Fitting a minibinder to secondary thiamine-phosphate synthase enzyme

This site on secondary thiamine-phosphate synthase enzyme mixes acidic side chains, arginines and a tryptophan on a loop. A binder has to cover nonpolar surface while compensating charged groups for the water they lose. The candidate here is a helical minibinder of 80 residues. Every structure and effect described comes from a predictive model, and no binding has been measured.

Target sequence: MQTEFTLQTAGQGLYEFTRDVARWVQGDGLLTLFVRHTSCSLLIQENADPEVQTDLRNYFARLVPPTTDPSMRYLTHTYEGPDDMPAHIKAAMMPVSLSIPVQGGQMVLGTWQGIYLFEHRDAPHQRRVAAHLA

Starting binder sequence: SEDELSRRVERDPRFREILRTIAQLVEAGLSRDEIMERVAPQIREMAGGDKEYAFEIEQQLKTFVRKLKKLRRELRAAAQ

Modelled complex:
Amino acid sequence: MQTEFTLQTAGQGLYEFTRDVARWVQGDGLLTLFVRHTSCSLLIQENADPEVQTDLRNYFARLVPPTTDPSMRYLTHTYEGPDDMPAHIKAAMMPVSLSIPVQGGQMVLGTWQGIYLFEHRDAPHQRRVAAHLA
Amino acid sequence: SEDELSRRVERDPRFREILRTIAQLVEAGLSRDEIMERVAPQIREMAGGDKEYAFEIEQQLKTFVRKLKKLRRELRAAAQ
Repeated sequence: MQTEFTLQTAGQGLYEFTRDVARWVQGDGLLTLFVRHTSCSLLIQENADPEVQTDLRNYFARLVPPTTDPSMRYLTHTYEGPDDMPAHIKAAMMPVSLSIPVQGGQMVLGTWQGIYLFEHRDAPHQRRVAAHLA
Repeated sequence: SEDELSRRVERDPRFREILRTIAQLVEAGLSRDEIMERVAPQIREMAGGDKEYAFEIEQQLKTFVRKLKKLRRELRAAAQ
């Protein structure tokens, strides 16, 4: 059983789509989610405290600054804007896919877990996430 | 819509009863996991099998638990 979720992002940050996935899953199996982009990532994270998302966003923005930052002058891929190579770097540090067990038509998530797309680019994007349940 | 669903939860008188229960459990010192386990039957009863409604109820309750636990820790830190 396979589908694709399309998410609209409004810049760098985390975008929960747990509810969309929960509507789609059924039966028993293993759910694989796969983001079809090189400048965003998938995470399972706490979905009850917006400070977690704020701190994650700020941490990675500090860890991987734009290519205009003096500490990033060693990078050579700079022609796609100051946030493009930093987005690739962040995507390389974080999951491209998630595996979530499904039982009785429900994802086996802990009480505090949500499914997030982590957008690494500053501009709005349309992001595609493939889903396979087998 | 999610806004309509959120307002439905807020207006449901059973929601206020669950909030009161949570406040008592936070005051009693239960962990956030213990609290959510204790109120899970009330969430299911309120949702009546509606998965969308259940998700919205749970999300609002998780946020309330976090806010109360944070406030309690801040008050204790200020009192030392």

The binder meets the target mainly through helices 3 and 4. Each round makes substitutions in the template, meaning the best binder so far.

What does R32->M + K62->Q do in helices 3 and 4? The variant is predicted to bind more weakly and is set aside. In the template, R32 forms a salt bridge with target E46, K62 hydrogen-bonds to target N47 and the T111 backbone, and both lie against target W112. With both charges removed, the binder cannot be placed reliably, and this round cannot apportion the loss.

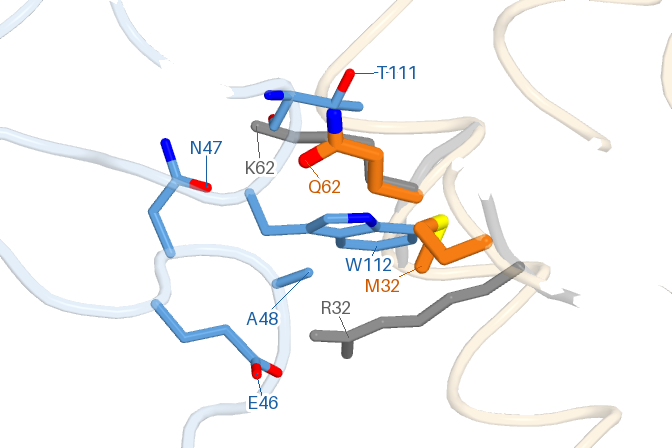
R32->M + K62->Q laid onto the earlier pose near target E46, N47, T111 and W112, with old side chains gray, new ones orange and target residues blue. Throughout, dashed lines are the polar contacts of just the one model drawn; a bond that most other predictions lack is treated as absent in the text.

How does R32->M fare alone? Predicted affinity is again lower, so R32 stays. Methionine could in principle cover target W112, but it cannot form a salt bridge with target E46. That missing charge is a plausible cause, although the modelled complex is too uncertain to show new contacts.

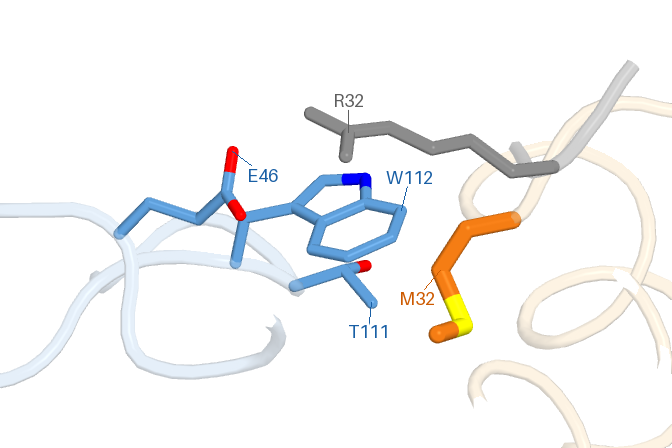
R32->M beside target E46, T111 and W112.

What follows from R66->I in helix 4? This design is predicted to bind more tightly and becomes the template. Arginine forms a salt bridge with target D49, whereas isoleucine rests against both D49 and W112, and binder K70 takes up the pairing with D49. The binder probably gains nonpolar cover for the tryptophan while the acid still has a partner.

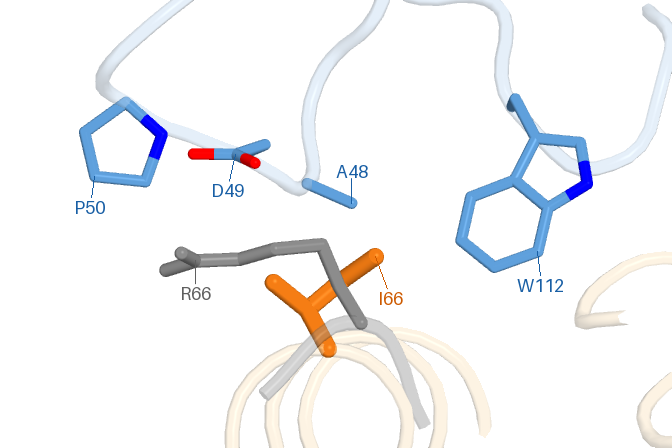
R66->I beside target A48, D49, P50 and W112.

Does E56->D, which shortens an acid in helix 4, matter? It is predicted to be harmless but brings no gain, so E56 stays. Either acid forms a salt bridge with target R19, and binder E52 adds another in the variant. The flexible arginine seems able to accommodate both lengths.

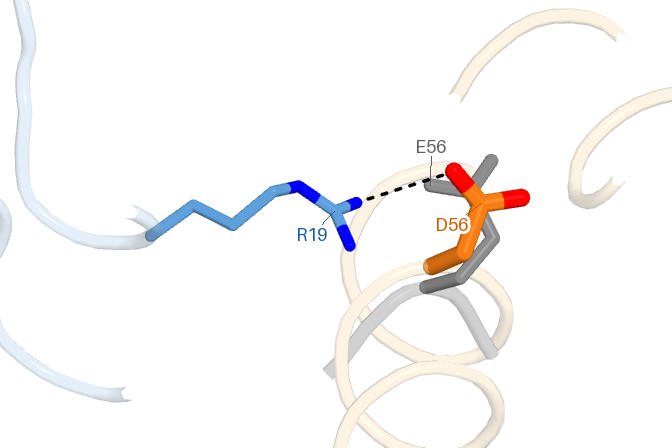
E56->D beside target R19.

What about R44->P + F55->Y, in helices 3 and 4? The predicted effect is positive, and both are carried forward. Binder F55 lies against target T18 and R19; tyrosine keeps the R19 contact and adds a hydrogen bond to target E16, as its hydroxyl allows. Binder E52 also pairs with R19. Position 44 has no lasting target contact either way, but proline could reshape its helix, so neither substitution can take sole credit.

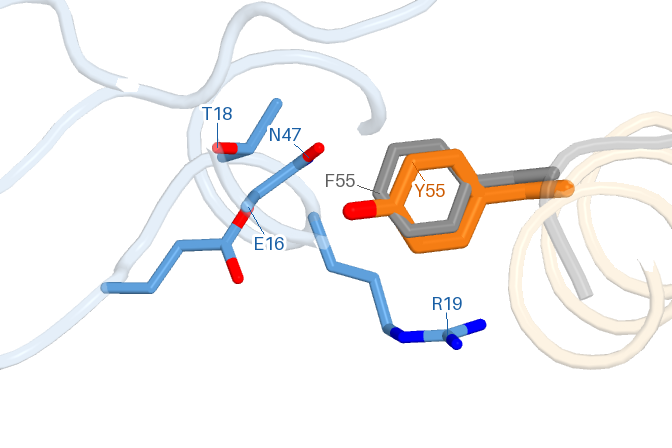
F55->Y beside target E16, T18, R19 and N47.

Does E27->A in helix 2 make a difference? Predicted affinity is about the same, and the template stands. Neither side chain makes steady contact with the target, which probably explains the indifference.

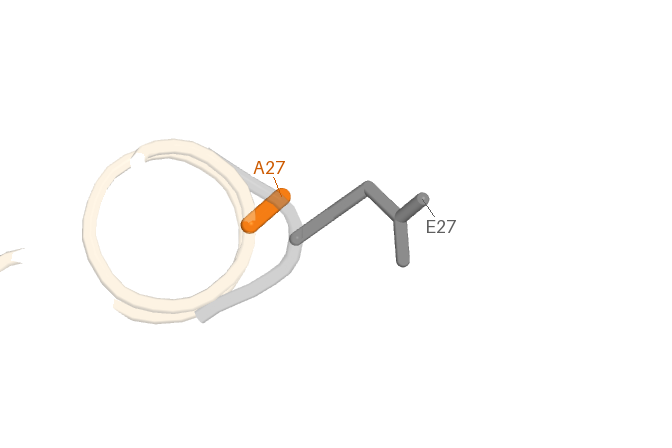
E27->A, with no target residue close enough to draw.

How does E58->L in helix 4 turn out? It is predicted to be advantageous and joins the template. Both side chains only graze target T111, so the contacts do not explain the gain. Leucine might support the helix or remove an unhelpful charge near the interface.

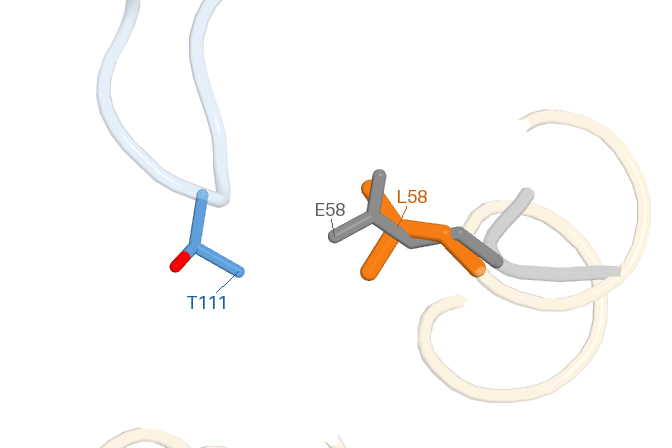
E58->L beside target T111.

What is the effect of K51->I, early in helix 4? It is predicted to be harmful and is dropped. Lysine donates a hydrogen bond to the backbone of target G105, while isoleucine merely brushes target Q106. This loop appears to suit a long side chain with a polar tip.

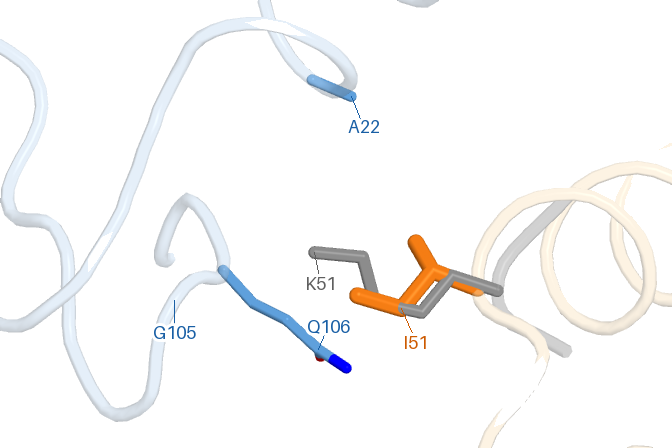
K51->I beside target A22, G105 and Q106.

What happens with L58->G in helix 4? Predicted affinity falls, and leucine stays. The faint contact with target T111 disappears and binder K62 loses its contact with target A48, although binder Q59 gains a hydrogen bond to target N47. Glycine may loosen the helix, which would fit leucine, a strong helix former, faring better than either glycine or glutamate.

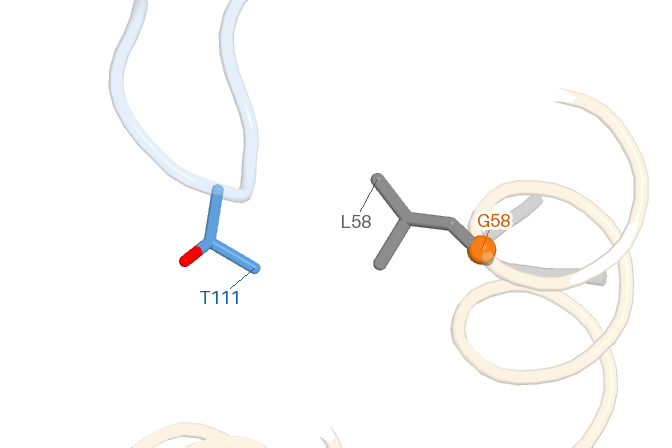
L58->G beside target T111.

Does E17->A in helix 2 change anything? It is predicted to be tolerated, with no real shift in affinity, and is not adopted. As at binder position 27, neither the acid nor the alanine engages the target consistently.

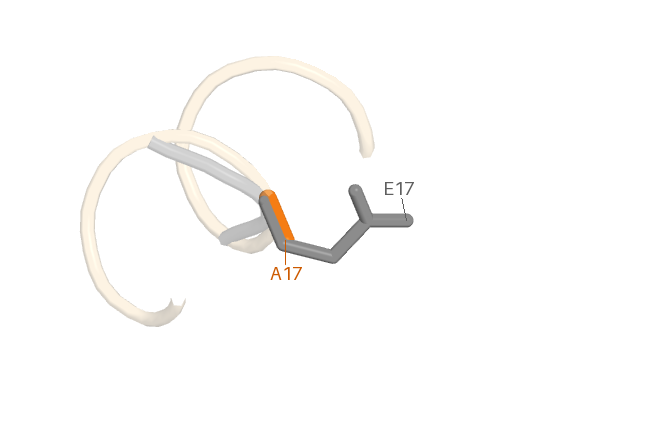
E17->A, with no target residue near enough to show.

Where does K70->H in helix 4 lead? The variant is predicted to bind more tightly and becomes the template. Lysine forms salt bridges with target D49 and E51; histidine instead hydrogen-bonds to D49 and rests against E51. Binder I66 now also reaches target A48. Farther off, binder K51 shifts its backbone hydrogen bond from target G105 to G104 and meets Q106, while binder E52 loses packing against target R23. A compact polar ring may fit this acidic patch better than a flexible charge, though the other shifts could contribute.

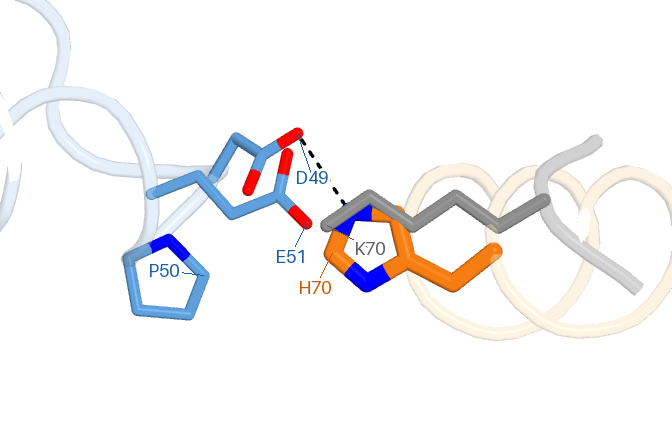
K70->H beside target D49, P50 and E51.

What comes of L5->R + R73->Y, in helices 1 and 4? Predicted affinity is far lower, and neither is kept. Binder L5 only skims target R19, and arginine there brings two positive charges close together. Binder R73 has a salt bridge with target E51, whereas tyrosine finds no steady partner. Binder E52 gains contacts with target R19 and R23, but binder K51 lets go of target G104 and Q106. Repulsion, the lost bridge or both could be responsible.

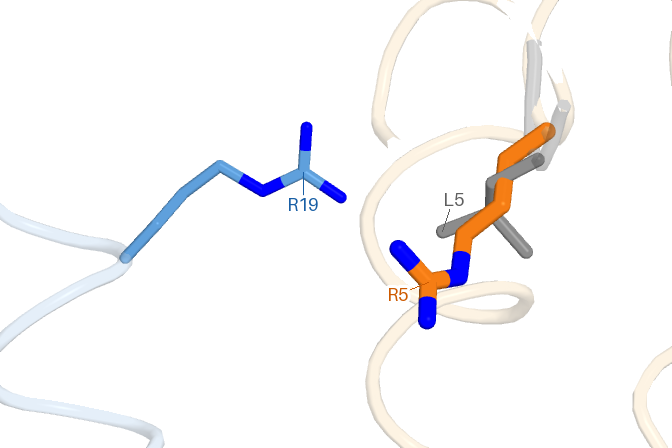
L5->R beside target R19.

How does the binder respond to K62->L in helix 4? The substitution is predicted to be severely damaging and is discarded. Lysine lies against target A48, T111 and W112 while hydrogen-bonding to N47 and the T111 backbone. Leucine offers hydrocarbon with no donor group, and no dependable binding arrangement emerges, suggesting that packing alone is insufficient here.

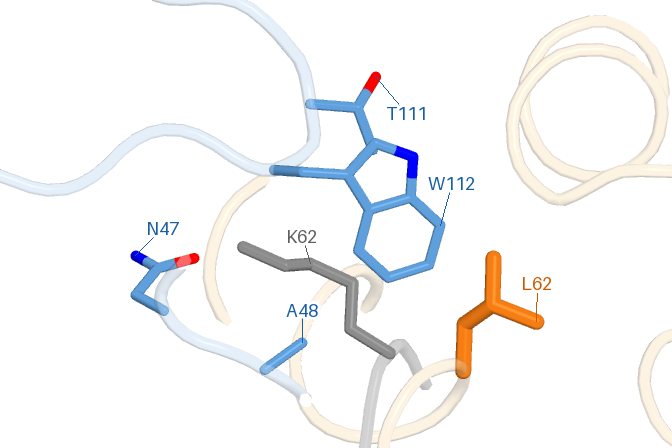
K62->L beside target N47, A48, T111 and W112.

What does I66->W do one helical turn along? The variant is predicted to bind much more weakly, so I66 stays. Tryptophan keeps contact with target A48 and D49, reaches P50 and hydrogen-bonds to D49, but gives up target W112. Binder H70 loses its own bond to D49, and binder K51 moves from target G104 to the backbone of A22, V25 and G105. The bulky ring probably shifts the binder, at a cost the new hydrogen bonds do not repay.

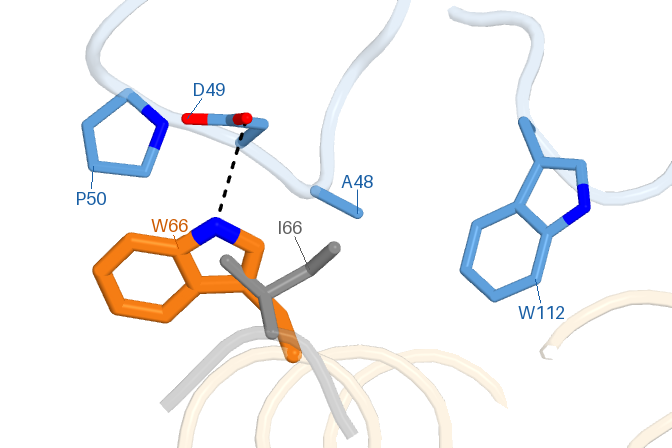
I66->W beside target A48, D49, P50 and W112.

And D33->V + E56->Y, in helices 3 and 4? The predicted effect is strongly negative, and the template is unchanged. Binder D33 hydrogen-bonds to target W112, which valine hardly reaches. Binder E56 pairs with target R19, whereas tyrosine makes no lasting contact. Either lost acid might account for the decline, since the two go together.

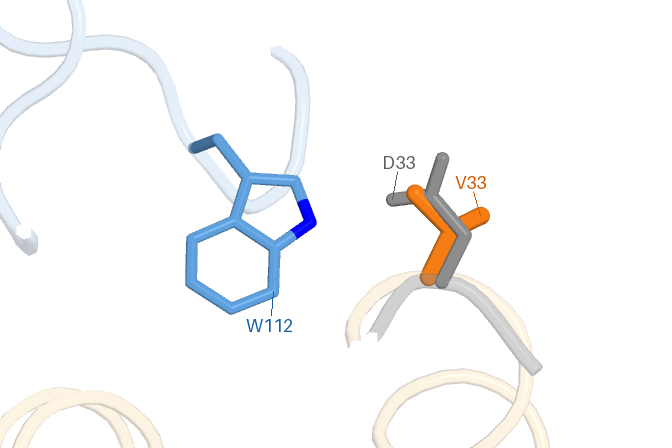
D33->V beside target W112.

What is the result of K62->Y in helix 4? Predicted affinity is much lower, and lysine is retained. The variant yields no trustworthy placement on the target. Tyrosine can donate a hydrogen bond, but its rigid, neutral ring presumably cannot reproduce lysine's reach past target W112 to N47 and the T111 backbone.

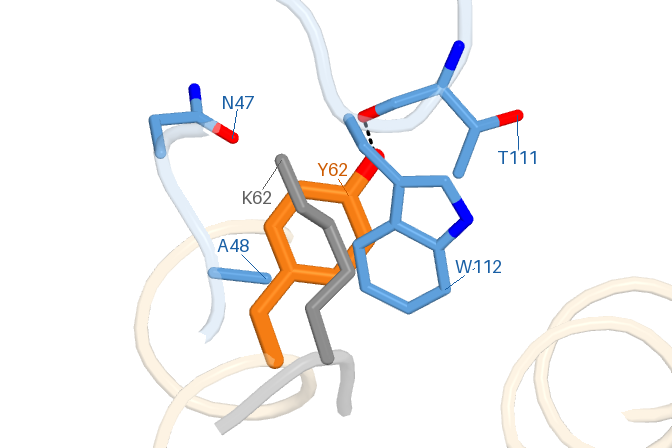
K62->Y beside target N47, A48, T111 and W112.

Which design comes out best? It carries R44->P + F55->Y + E58->L + R66->I + K70->H. It is predicted to bind far more tightly than the starting binder, and its interface is modelled with confidence.

Final binder sequence: SEDELSRRVERDPRFREILRTIAQLVEAGLSRDEIMERVAPQIPEMAGGDKEYAYEILQQLKTFVIKLKHLRRELRAAAQ

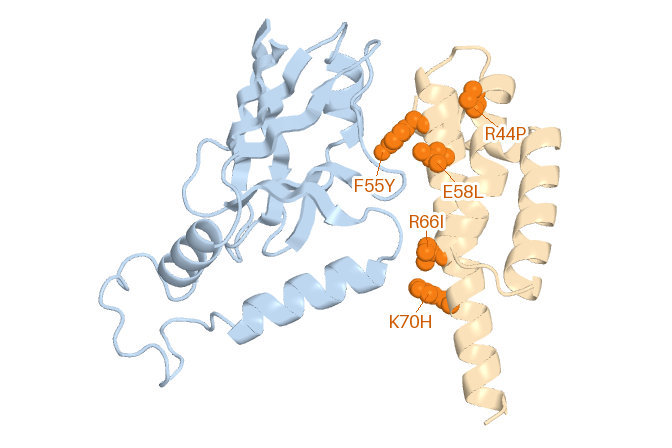
The final complex, with the target pale blue, the binder pale orange and side chains that differ from the start as orange spheres.

What does this target want from a binder? The predictions favor surrounding target W112 with both packing and polar contacts. On the binder, that means lysine at 62 to reach target N47 and the T111 backbone, arginine at 32 to pair with target E46, and a compact hydrophobic residue at 66. Binder D33 and M36 complete this group, though neither is tested alone.

Around that center, the favored binder has histidine at 70 and arginine at 73 facing target D49 and E51, a long hydrogen-bond donor at 51, and leucine at 58. Tyrosine at 55, which arrives together with proline at 44, and an acid at 56 meet target R19, while binder E2 and E52 pair with target R23. The predictions argue against replacing binder K62 or R32, and against a bulky ring at 66, glycine at 58 or isoleucine at 51. Less certainly, because the evidence comes from paired substitutions, they discourage placing positive charge beside target R19 or removing the binder's charges at 33, 56 and 73.